The binder, a nanobody, covered a surface of an ABM domain-containing protein from Pseudomonadota where helices, a loop and an adjoining strand presented hydrophobic side chains among polar and charged ones. No binder described here was made or assayed; the structures and binding effects were all computed.

Target sequence: MKNLVIVSFPAKVETLDQLKELLEAALPDTRSFDGCISVRTFIEESSNTIHLIEDWETLEHQANYLSWRIETGLLDLLEPLLLGGASSLKATICGPELTDI

Starting nanobody: QLQLQESGPGLVKPSETLSLTCTVSGGSIGYSFLYWSWIRQPPGKGLEWIGHIDHDGNTKYNPSLENRVTISVDTSKNQFSLKLSSVTAADTAVYYCARRIPSSLDPLAADYRGQGTLVTVSS

A model of the two together, with the target as the first chain:
């Protein structure tokens, strides 16, 4: 079963390329993390925001992954890159697809 | 290393307000993707979720307690707090503060939890 989480990174204009490089380096570990099915990446040009479209076997797997990223220092690396710092990172928890609509 | 520490009076008189503070060290309370929870365990019973707060001050409370509970956050002090009004002996419990990743839908889930502090309601 796929569980959707959307993680959004509103970049500063001047650090967008650095954010892309950071994500490029980090995402192989994300994609191989226990319970990760897939991660697709998109940019919302109007807000300079990168969106990760994450599919997880369970929402608890994504929670374990995010806890691991916080513990291993990803937020410190994001702090200078995001408009408003690492506190502006957003996670939207959607869960399973609505298949009856 | 993230640590959470509960503080406040260990003895509260019936009908008064229980007031606790959680001090967070080794990490920030200001991240938008975390919940900060209060949980309690009455003697000889299971854990009971009281409520949580996010960095913006948005709260959610256990419906059984919501009329008596206020949780607040002070990001400048890296603290969040619990007030539980009109206490009775039934509110005697060990009180814990905790960090929750919202994808863990169980409100009792915590990737970090304090040591707990006993609060006794007694005249």
């Amino acid at each position: 079963m796929k569980n959707l989480v959307i993680v959004s990174f509103p970049a500063k204009v001047e650090t967008l390329d650095q954010l892309k490089e950071l994500l490029e380096a980090a995402l192989p570990d994300t994609r191989s993390f226990d319970g990760c099915i897939s991660v697709r990446t998109f940019i919302e040009e109007s807000s300079n925001t990168i969106h990760l479209i994450e599919d997880w076997e369970t929402l608890e797997h994504q929670a374990n992954y995010l806890s691991w990223r916080i513990e291993t220092g990803l937020l410190d690396l994001l702090e200078p890159l995001l408009l408003g710092g690492a506190s502006s990172l957003k996670a939207t928890i959607c869960g399973p697809e609505l298949t009856d609509i | 290393q993230l640590q959470l520490q509960e503080s406040g009076p260990g003895l509260v008189k019936p009908s008064e307000t229980l007031s606790l503070t959680c001090t967070v060290s080794g990490g920030s309370i200001g991240y938008s993707f975390l919940y900060w929870s209060w949980i309690r365990q009455p003697p000889g019973k299971g854990l009971e979720w009281i409520g949580h707060i996010d960095h913006d001050g948005n709260t959610k409370y256990n419906p059984s307690l919501e009329n008596r509970v206020t949780i607040s956050v002070d990001t400048s002090k890296n603290q969040f707090s619990l007030k539980l009004s009109s206490v009775t002996a039934a509110d005697t419990a060990v009180y814990y503060c905790a960090r929750r990743i919202p994808s863990s839908l169980d409100p009792l889930a915590a990737d970090y939890r304090g040591q707990g502090t006993l609060v006794t309601v007694s005249s």

Residues were numbered sequentially along each chain, not by an antibody scheme. In the binder's CDR1, Tyr31 rested against target Leu75, Ala86 and Ser87, Ser32 hydrogen-bonded to the backbone of target Leu89, and Phe33 lay among target Leu66, Ile70, Leu75 and Leu89. In CDR3, Ile101 covered target Ala63, Leu66 and Ser67, Ser103 met target Leu59 and Ala63, and Leu105 also leaned on Leu59. Binder Ser103, Ser104, Asp111 and Tyr112 hydrogen-bonded to target Gln62, Glu60, Ser67 and Glu71, respectively. All substitutions were in the binder, and each variant was compared with its parent sequence, the best design up to that point.

With Ser103→Arg and Leu105→Gly, the nanobody was predicted to bind far more loosely. No reliable pose was obtained, so the new contacts were unknown. Both original CDR3 residues had touched target Leu59. Arginine may have been too large for the serine's place beside target Gln62, and glycine offered no side chain to replace the leucine.

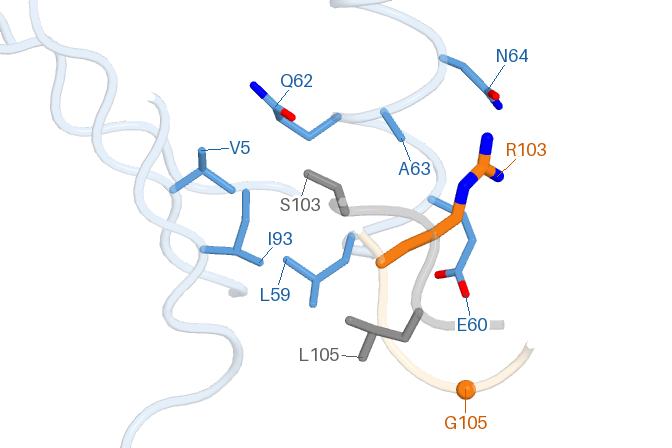
Ser103→Arg and Leu105→Gly are shown near target Leu59, Gln62 and Ala63, with old side chains gray, new ones orange and target residues blue. These views use one predicted model apiece and draw its polar contacts as dashes; only those that persist from model to model count as bonds in the text.

Phe33→Glu, Leu105→Ile and Tyr112→Phe together appeared detrimental to predicted binding. Glu33 left the phenylalanine's hydrophobic patch for target Lys90 and Ala91, hydrogen-bonding to the latter's backbone. Ile105 only grazed target Leu59, and Phe112, lacking a hydroxyl, touched target Glu71 without a hydrogen bond. A new salt bridge from binder Arg99 to Glu71 evidently did not compensate.

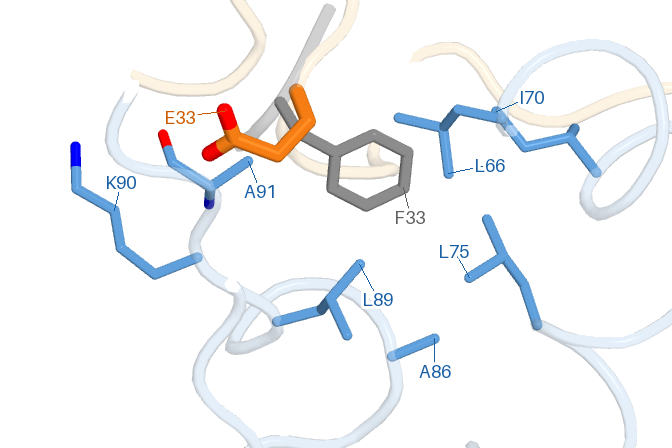
Phe33→Glu is shown with target Leu66, Ile70, Lys90 and Ala91.

Modeling suggested that Tyr31→Met, Leu105→Gln and Asp111→Thr greatly loosened binding relative to the parent sequence. The variant could not be placed with confidence. It removed an aromatic ring beside target Leu75, a hydrophobic partner of target Leu59 and a carboxylate bonded to target Ser67, and any of these could have mattered.

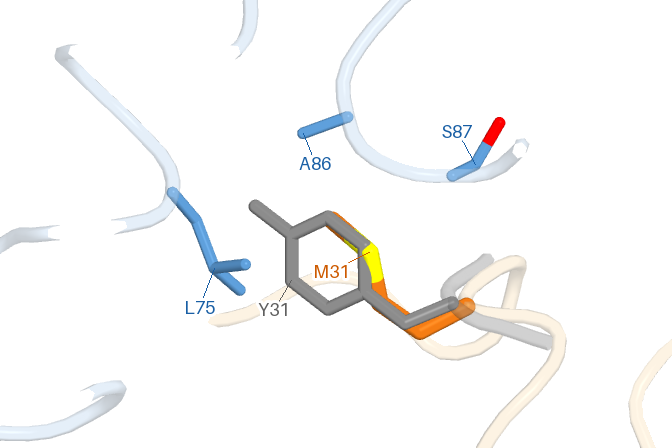
Tyr31→Met is shown beside target Leu75, Ala86 and Ser87.

The variant carrying Ser32→Ile, Ile101→Leu and Leu105→Trp was predicted to bind much more weakly, and its pose was uncertain. All three new side chains were hydrophobic, so that property alone did not suffice. Shape may have counted, since leucine branches differently from the isoleucine that had fitted the target helix and tryptophan is much bulkier than leucine.

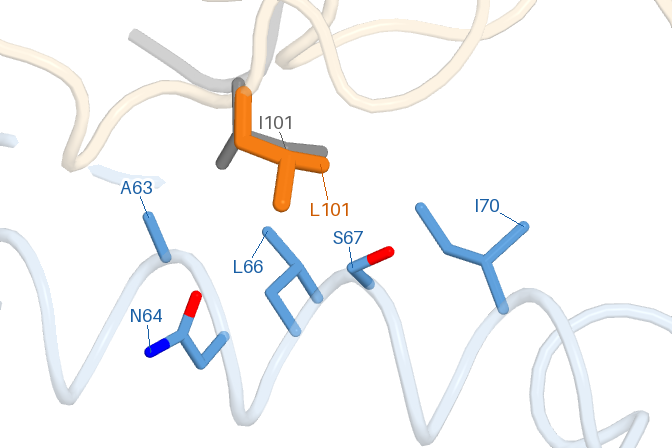
Ile101→Leu is laid onto the parent pose near target Ala63, Leu66 and Ser67.

Tyr31→Leu with Arg99→Lys appeared highly detrimental to computed binding, leaving no dependable complex. Arg99, in CDR3, had only brushed target Ser67 and Ile70, whereas Tyr31 had packed against the target. Preserving hydrophobicity at 31 and positive charge at 99 was not enough, perhaps because the ring or the guanidinium group itself mattered.

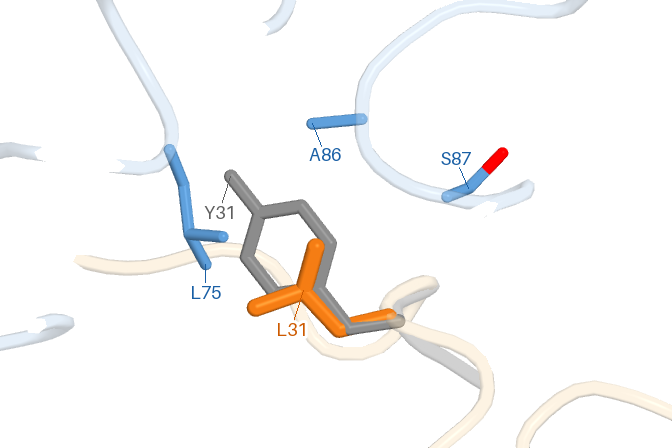
Tyr31→Leu is overlaid on the parent pose beside target Leu75, Ala86 and Ser87.

The modeled complex suggested that Gly30→Asp, Ile101→Val and Tyr112→Leu loosened binding. Val101, one carbon smaller, kept target Ala63 and Leu66 but lost Ser67. Leu112 could not hydrogen-bond to target Glu71 and found no stable partner. Asp30 in CDR1 grazed target Ser87 just as glycine had, making the CDR3 losses the likelier explanation.

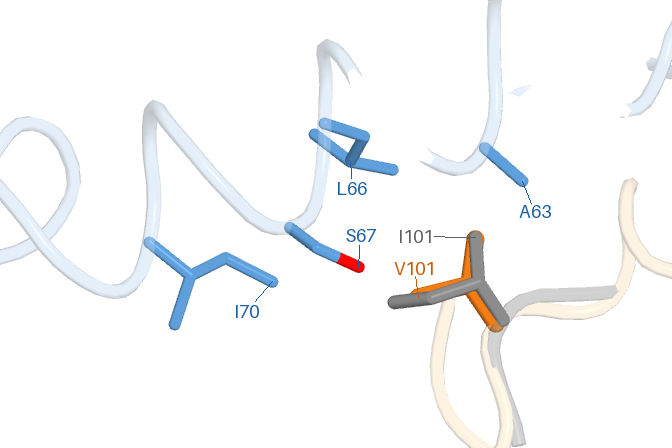
Ile101→Val is shown against target Ala63, Leu66, Ser67 and Ile70.

With Arg99→Val and Ser103→Met, predicted binding was far weaker, and no trustworthy pose emerged. Methionine lacked the hydroxyl with which serine could bond to target Gln62, and it needed more room beside target Leu59 and Ala63. Valine meanwhile removed a positive charge from the edge of the interface.

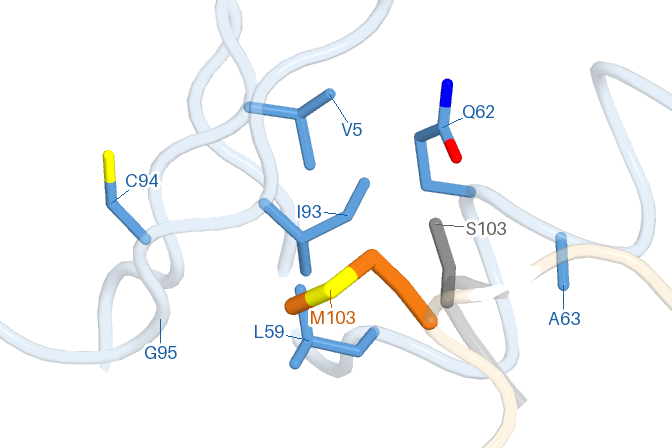
Ser103→Met is laid onto the parent pose near target Leu59, Gln62, Ala63 and Ile93.

Gly30→Leu and Ile101→Pro appeared strongly detrimental to modeled binding, and the binder's placement was unresolved. Proline restricts the backbone and has less reach than isoleucine, so it may have spoiled the fit of CDR3 against target Ala63, Leu66 and Ser67. Replacing glycine could also have constrained CDR1.

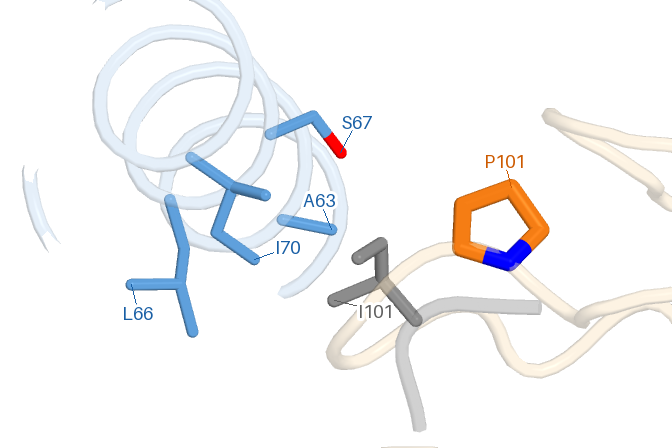
Ile101→Pro is shown with target Ala63, Leu66, Ser67 and Ile70.

Modeling indicated that Leu34→Phe, Ser103→Ala and Asp111→Tyr greatly loosened binding. With no reliable geometry, the cause could only be inferred. The variant replaced the hydrogen-bonding partners of target Gln62 and Ser67, and it enlarged a CDR1 residue that had lightly touched target Ile70.

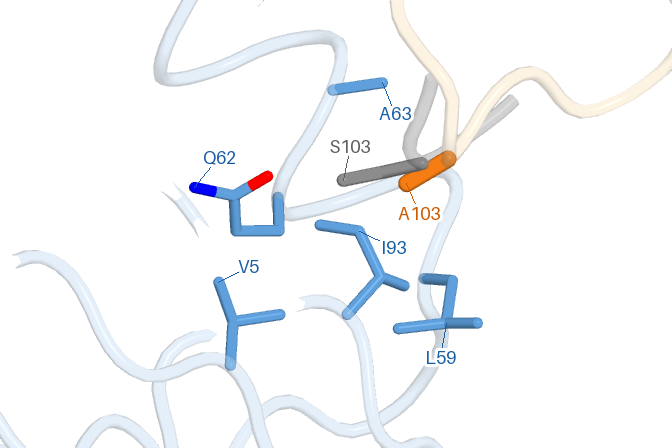
Ser103→Ala is overlaid on the parent pose near target Leu59, Gln62 and Ala63.

The nanobody bearing Ser103→Ile and Leu105→Tyr was predicted to bind far more loosely and could not be positioned reliably. Two larger side chains may have crowded target Leu59. Isoleucine also could not reproduce the serine's hydroxyl, a shortcoming shared by arginine, methionine and alanine at 103.

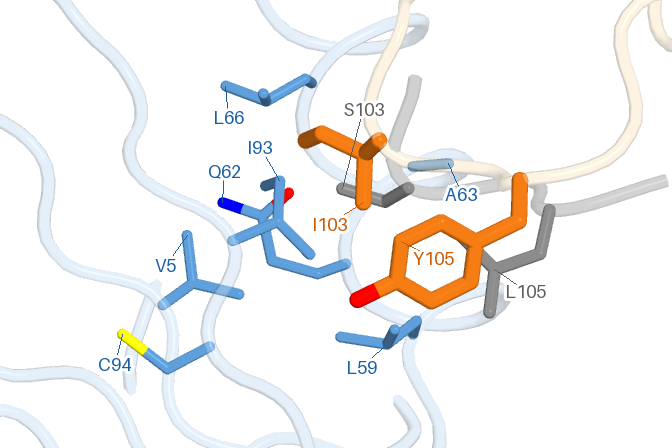
Ser103→Ile and Leu105→Tyr are shown around target Leu59, Gln62 and Ala63.

Gly30→Pro with Leu34→Asp appeared very damaging to predicted binding, and no convincing pose was found. The original residues had only skimmed target Ser87 and Ile70, so lost contacts did not explain the result. A distorted CDR1 or a charge placed near hydrophobic Ile70 might have contributed.

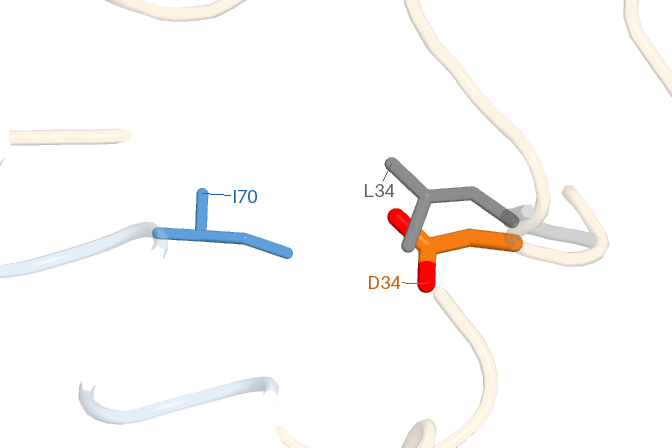
Leu34→Asp is laid onto the parent pose beside target Ile70.

The computation suggested that Phe33→Asp and Leu105→Trp loosened binding severely, leaving the complex ill defined. A short carboxylate was presumably a poor replacement for a ring among target Leu66, Ile70, Leu75 and Leu89. Its effect could not be separated from that of the added bulk near target Leu59.

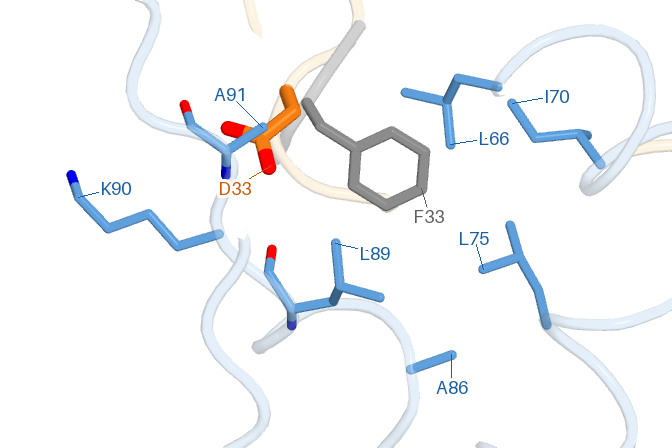
Phe33→Asp is overlaid on the parent pose among target Leu66, Ile70, Leu75 and Leu89.

With Gly30→Leu, Phe33→Leu and Ile101→Val, the binder was predicted to hold the target more loosely. Leu33 kept target Leu66 and Leu89 but exchanged Ile70 and Leu75 for Lys90 and Ala91. Val101 this time retained the isoleucine's partners, and Leu30 stayed marginal. Poorer coverage of the hydrophobic patch was a plausible cause, even though binder Leu34 now packed against target Ile70.

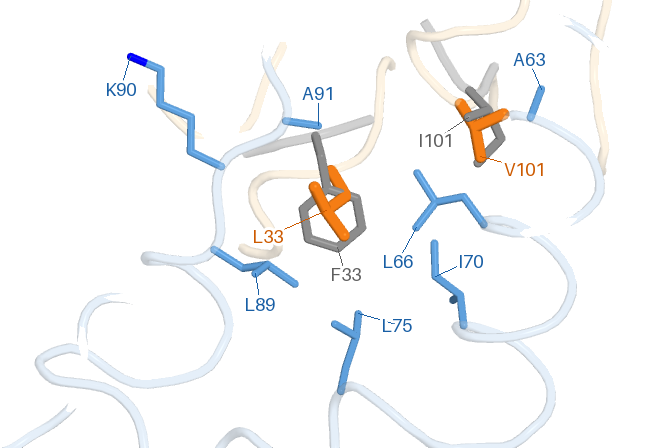
Phe33→Leu and Ile101→Val are shown with target Ala63, Leu66, Ile70, Leu75 and Leu89.

Tyr31→Gly, Ser104→Asp and Asp111→Glu appeared highly detrimental to predicted binding, and the new contacts could not be established. Glycine removed the ring that had covered target Leu75 and Ala86. Asp104 may have repelled target Glu60, the serine's former partner, while the longer Glu111 may have overshot target Ser67.

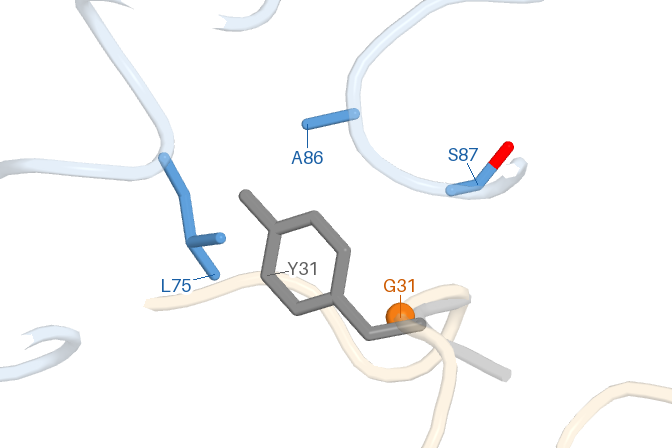
Tyr31→Gly is laid onto the parent pose beside target Leu75, Ala86 and Ser87.

The modeled complex suggested that Ser32→Gln and Tyr112→Lys tightened binding, and this variant became the parent sequence. Lys112 replaced the hydrogen bond to target Glu71 with a salt bridge, pairing opposite charges. Gln32 traded the bond to the target Leu89 backbone for bonds to the backbone of Ser87 and Ser88, and lay against Leu89 and Lys90. Binder Ser103 switched from packing against target Ala63 to bonding with its backbone, and reached target Ile93. Either substitution could have supplied the gain.

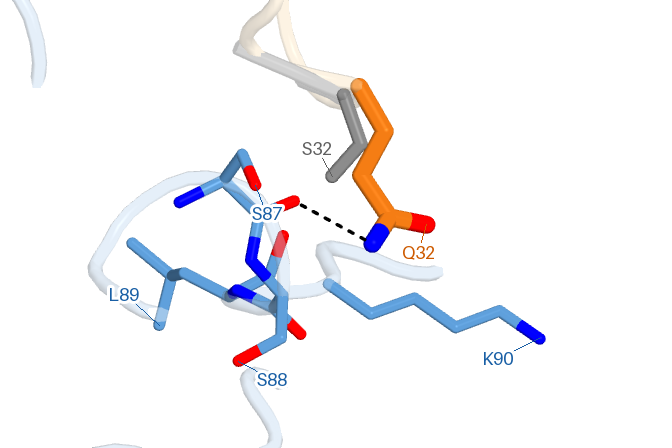
Ser32→Gln is shown with target Ser87, Ser88, Leu89 and Lys90.

With Gln32→Phe and Arg99→Met, the nanobody was predicted to bind far more loosely than the new parent sequence, and its pose was unreliable. A phenyl ring could not make glutamine's hydrogen bonds to the target backbone. Arg99 had only grazed target Ile70, but its charge may have been useful near target Glu71.

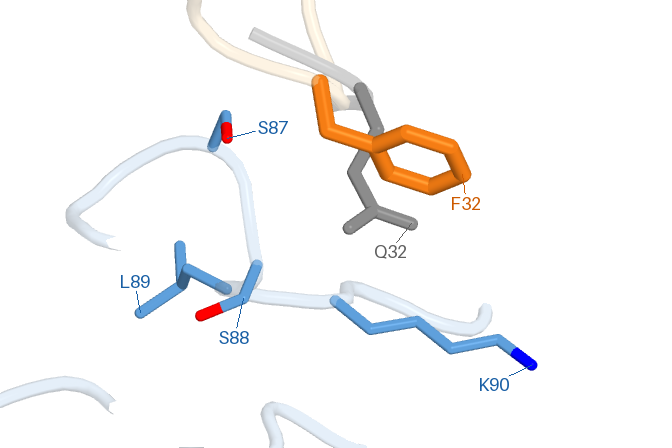
Gln32→Phe is shown beside target Ser87, Ser88, Leu89 and Lys90.

Gly30→Asn, Gln32→Ser and Pro102→Ala appeared beneficial to predicted binding, and all three passed into the parent sequence. The restored Ser32 again bonded to the target Leu89 backbone. Asn30 still only brushed target Ser87, Ala102 in CDR3 lightly touched target Ile93 where proline had no steady partner, and binder Ser103 lost its packing on target Leu59. These contacts did not explain the gain, although removing proline may have let CDR3 settle more favorably.

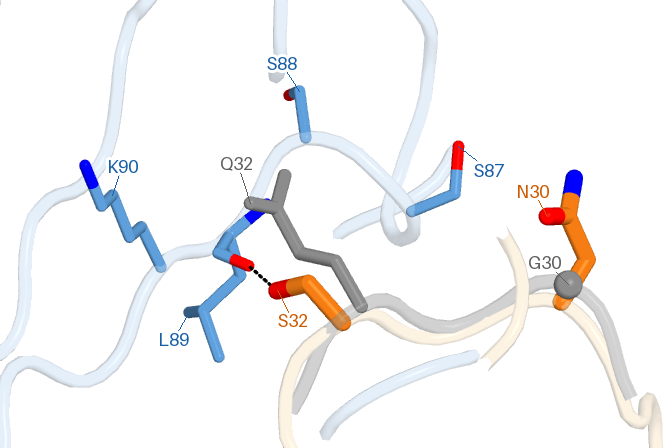
Gln32→Ser and Gly30→Asn are shown with target Ser87, Ser88, Leu89 and Lys90.

The modeled complex suggested that Asn30→Phe, Ile101→Pro and Ala102→Met loosened binding. Pro101 kept target Ala63 but lost Leu66 and Ser67, while the larger Phe30 and Met102 still only skimmed target Ser87 and Ile93. Binder Arg99 gained packing on target Ile70, and binder Tyr31 lost target Ser87. Reduced coverage of the helix by residue 101 was the likeliest cost.

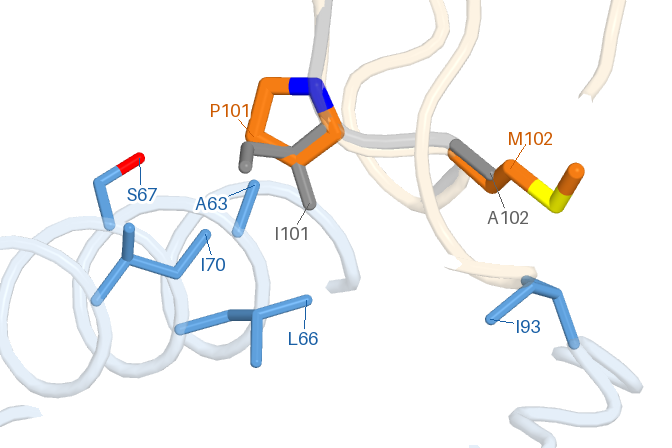
Ile101→Pro and Ala102→Met are shown with target Ala63, Leu66, Ser67 and Ile93.

The best design overall differed from the start by Gly30→Asn, Pro102→Ala and Tyr112→Lys. It was predicted to bind far better than the starting nanobody, with a confidently modeled interface in which binder Arg99 and Lys112 both formed salt bridges to target Glu71.

Final sequence: QLQLQESGPGLVKPSETLSLTCTVSGGSINYSFLYWSWIRQPPGKGLEWIGHIDHDGNTKYNPSLENRVTISVDTSKNQFSLKLSSVTAADTAVYYCARRIASSLDPLAADKRGQGTLVTVSS

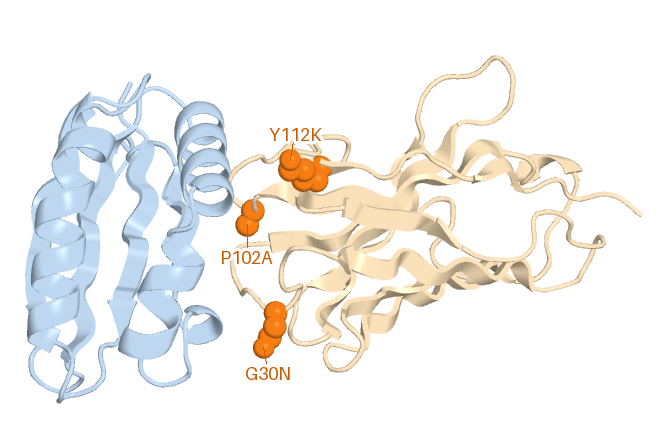
The whole final complex is shown with the target pale blue, the binder pale orange and side chains differing from the start as orange spheres.

Because substitutions were always combined, preferences at single positions remained inferences. In the binder's CDR1, the predictions favored aromatic rings at 31 and 33 over the hydrophobic surface around target Leu75, with a polar residue at 32, serine or glutamine, bonding to the target backbone. In CDR3 they favored isoleucine at 101 against the helix, leucine at 105 on target Leu59, serines at 103 and 104 for target Gln62 and Glu60, aspartate at 111 for target Ser67, and arginine at 99 with lysine at 112 facing target Glu71. Asparagine at 30 and alanine at 102 suited the periphery. The predictions disfavored designs with acidic or smaller residues at 33, proline at 101, bulky or hydroxyl-free residues at 103, or nonpolar side chains opposite target Glu71.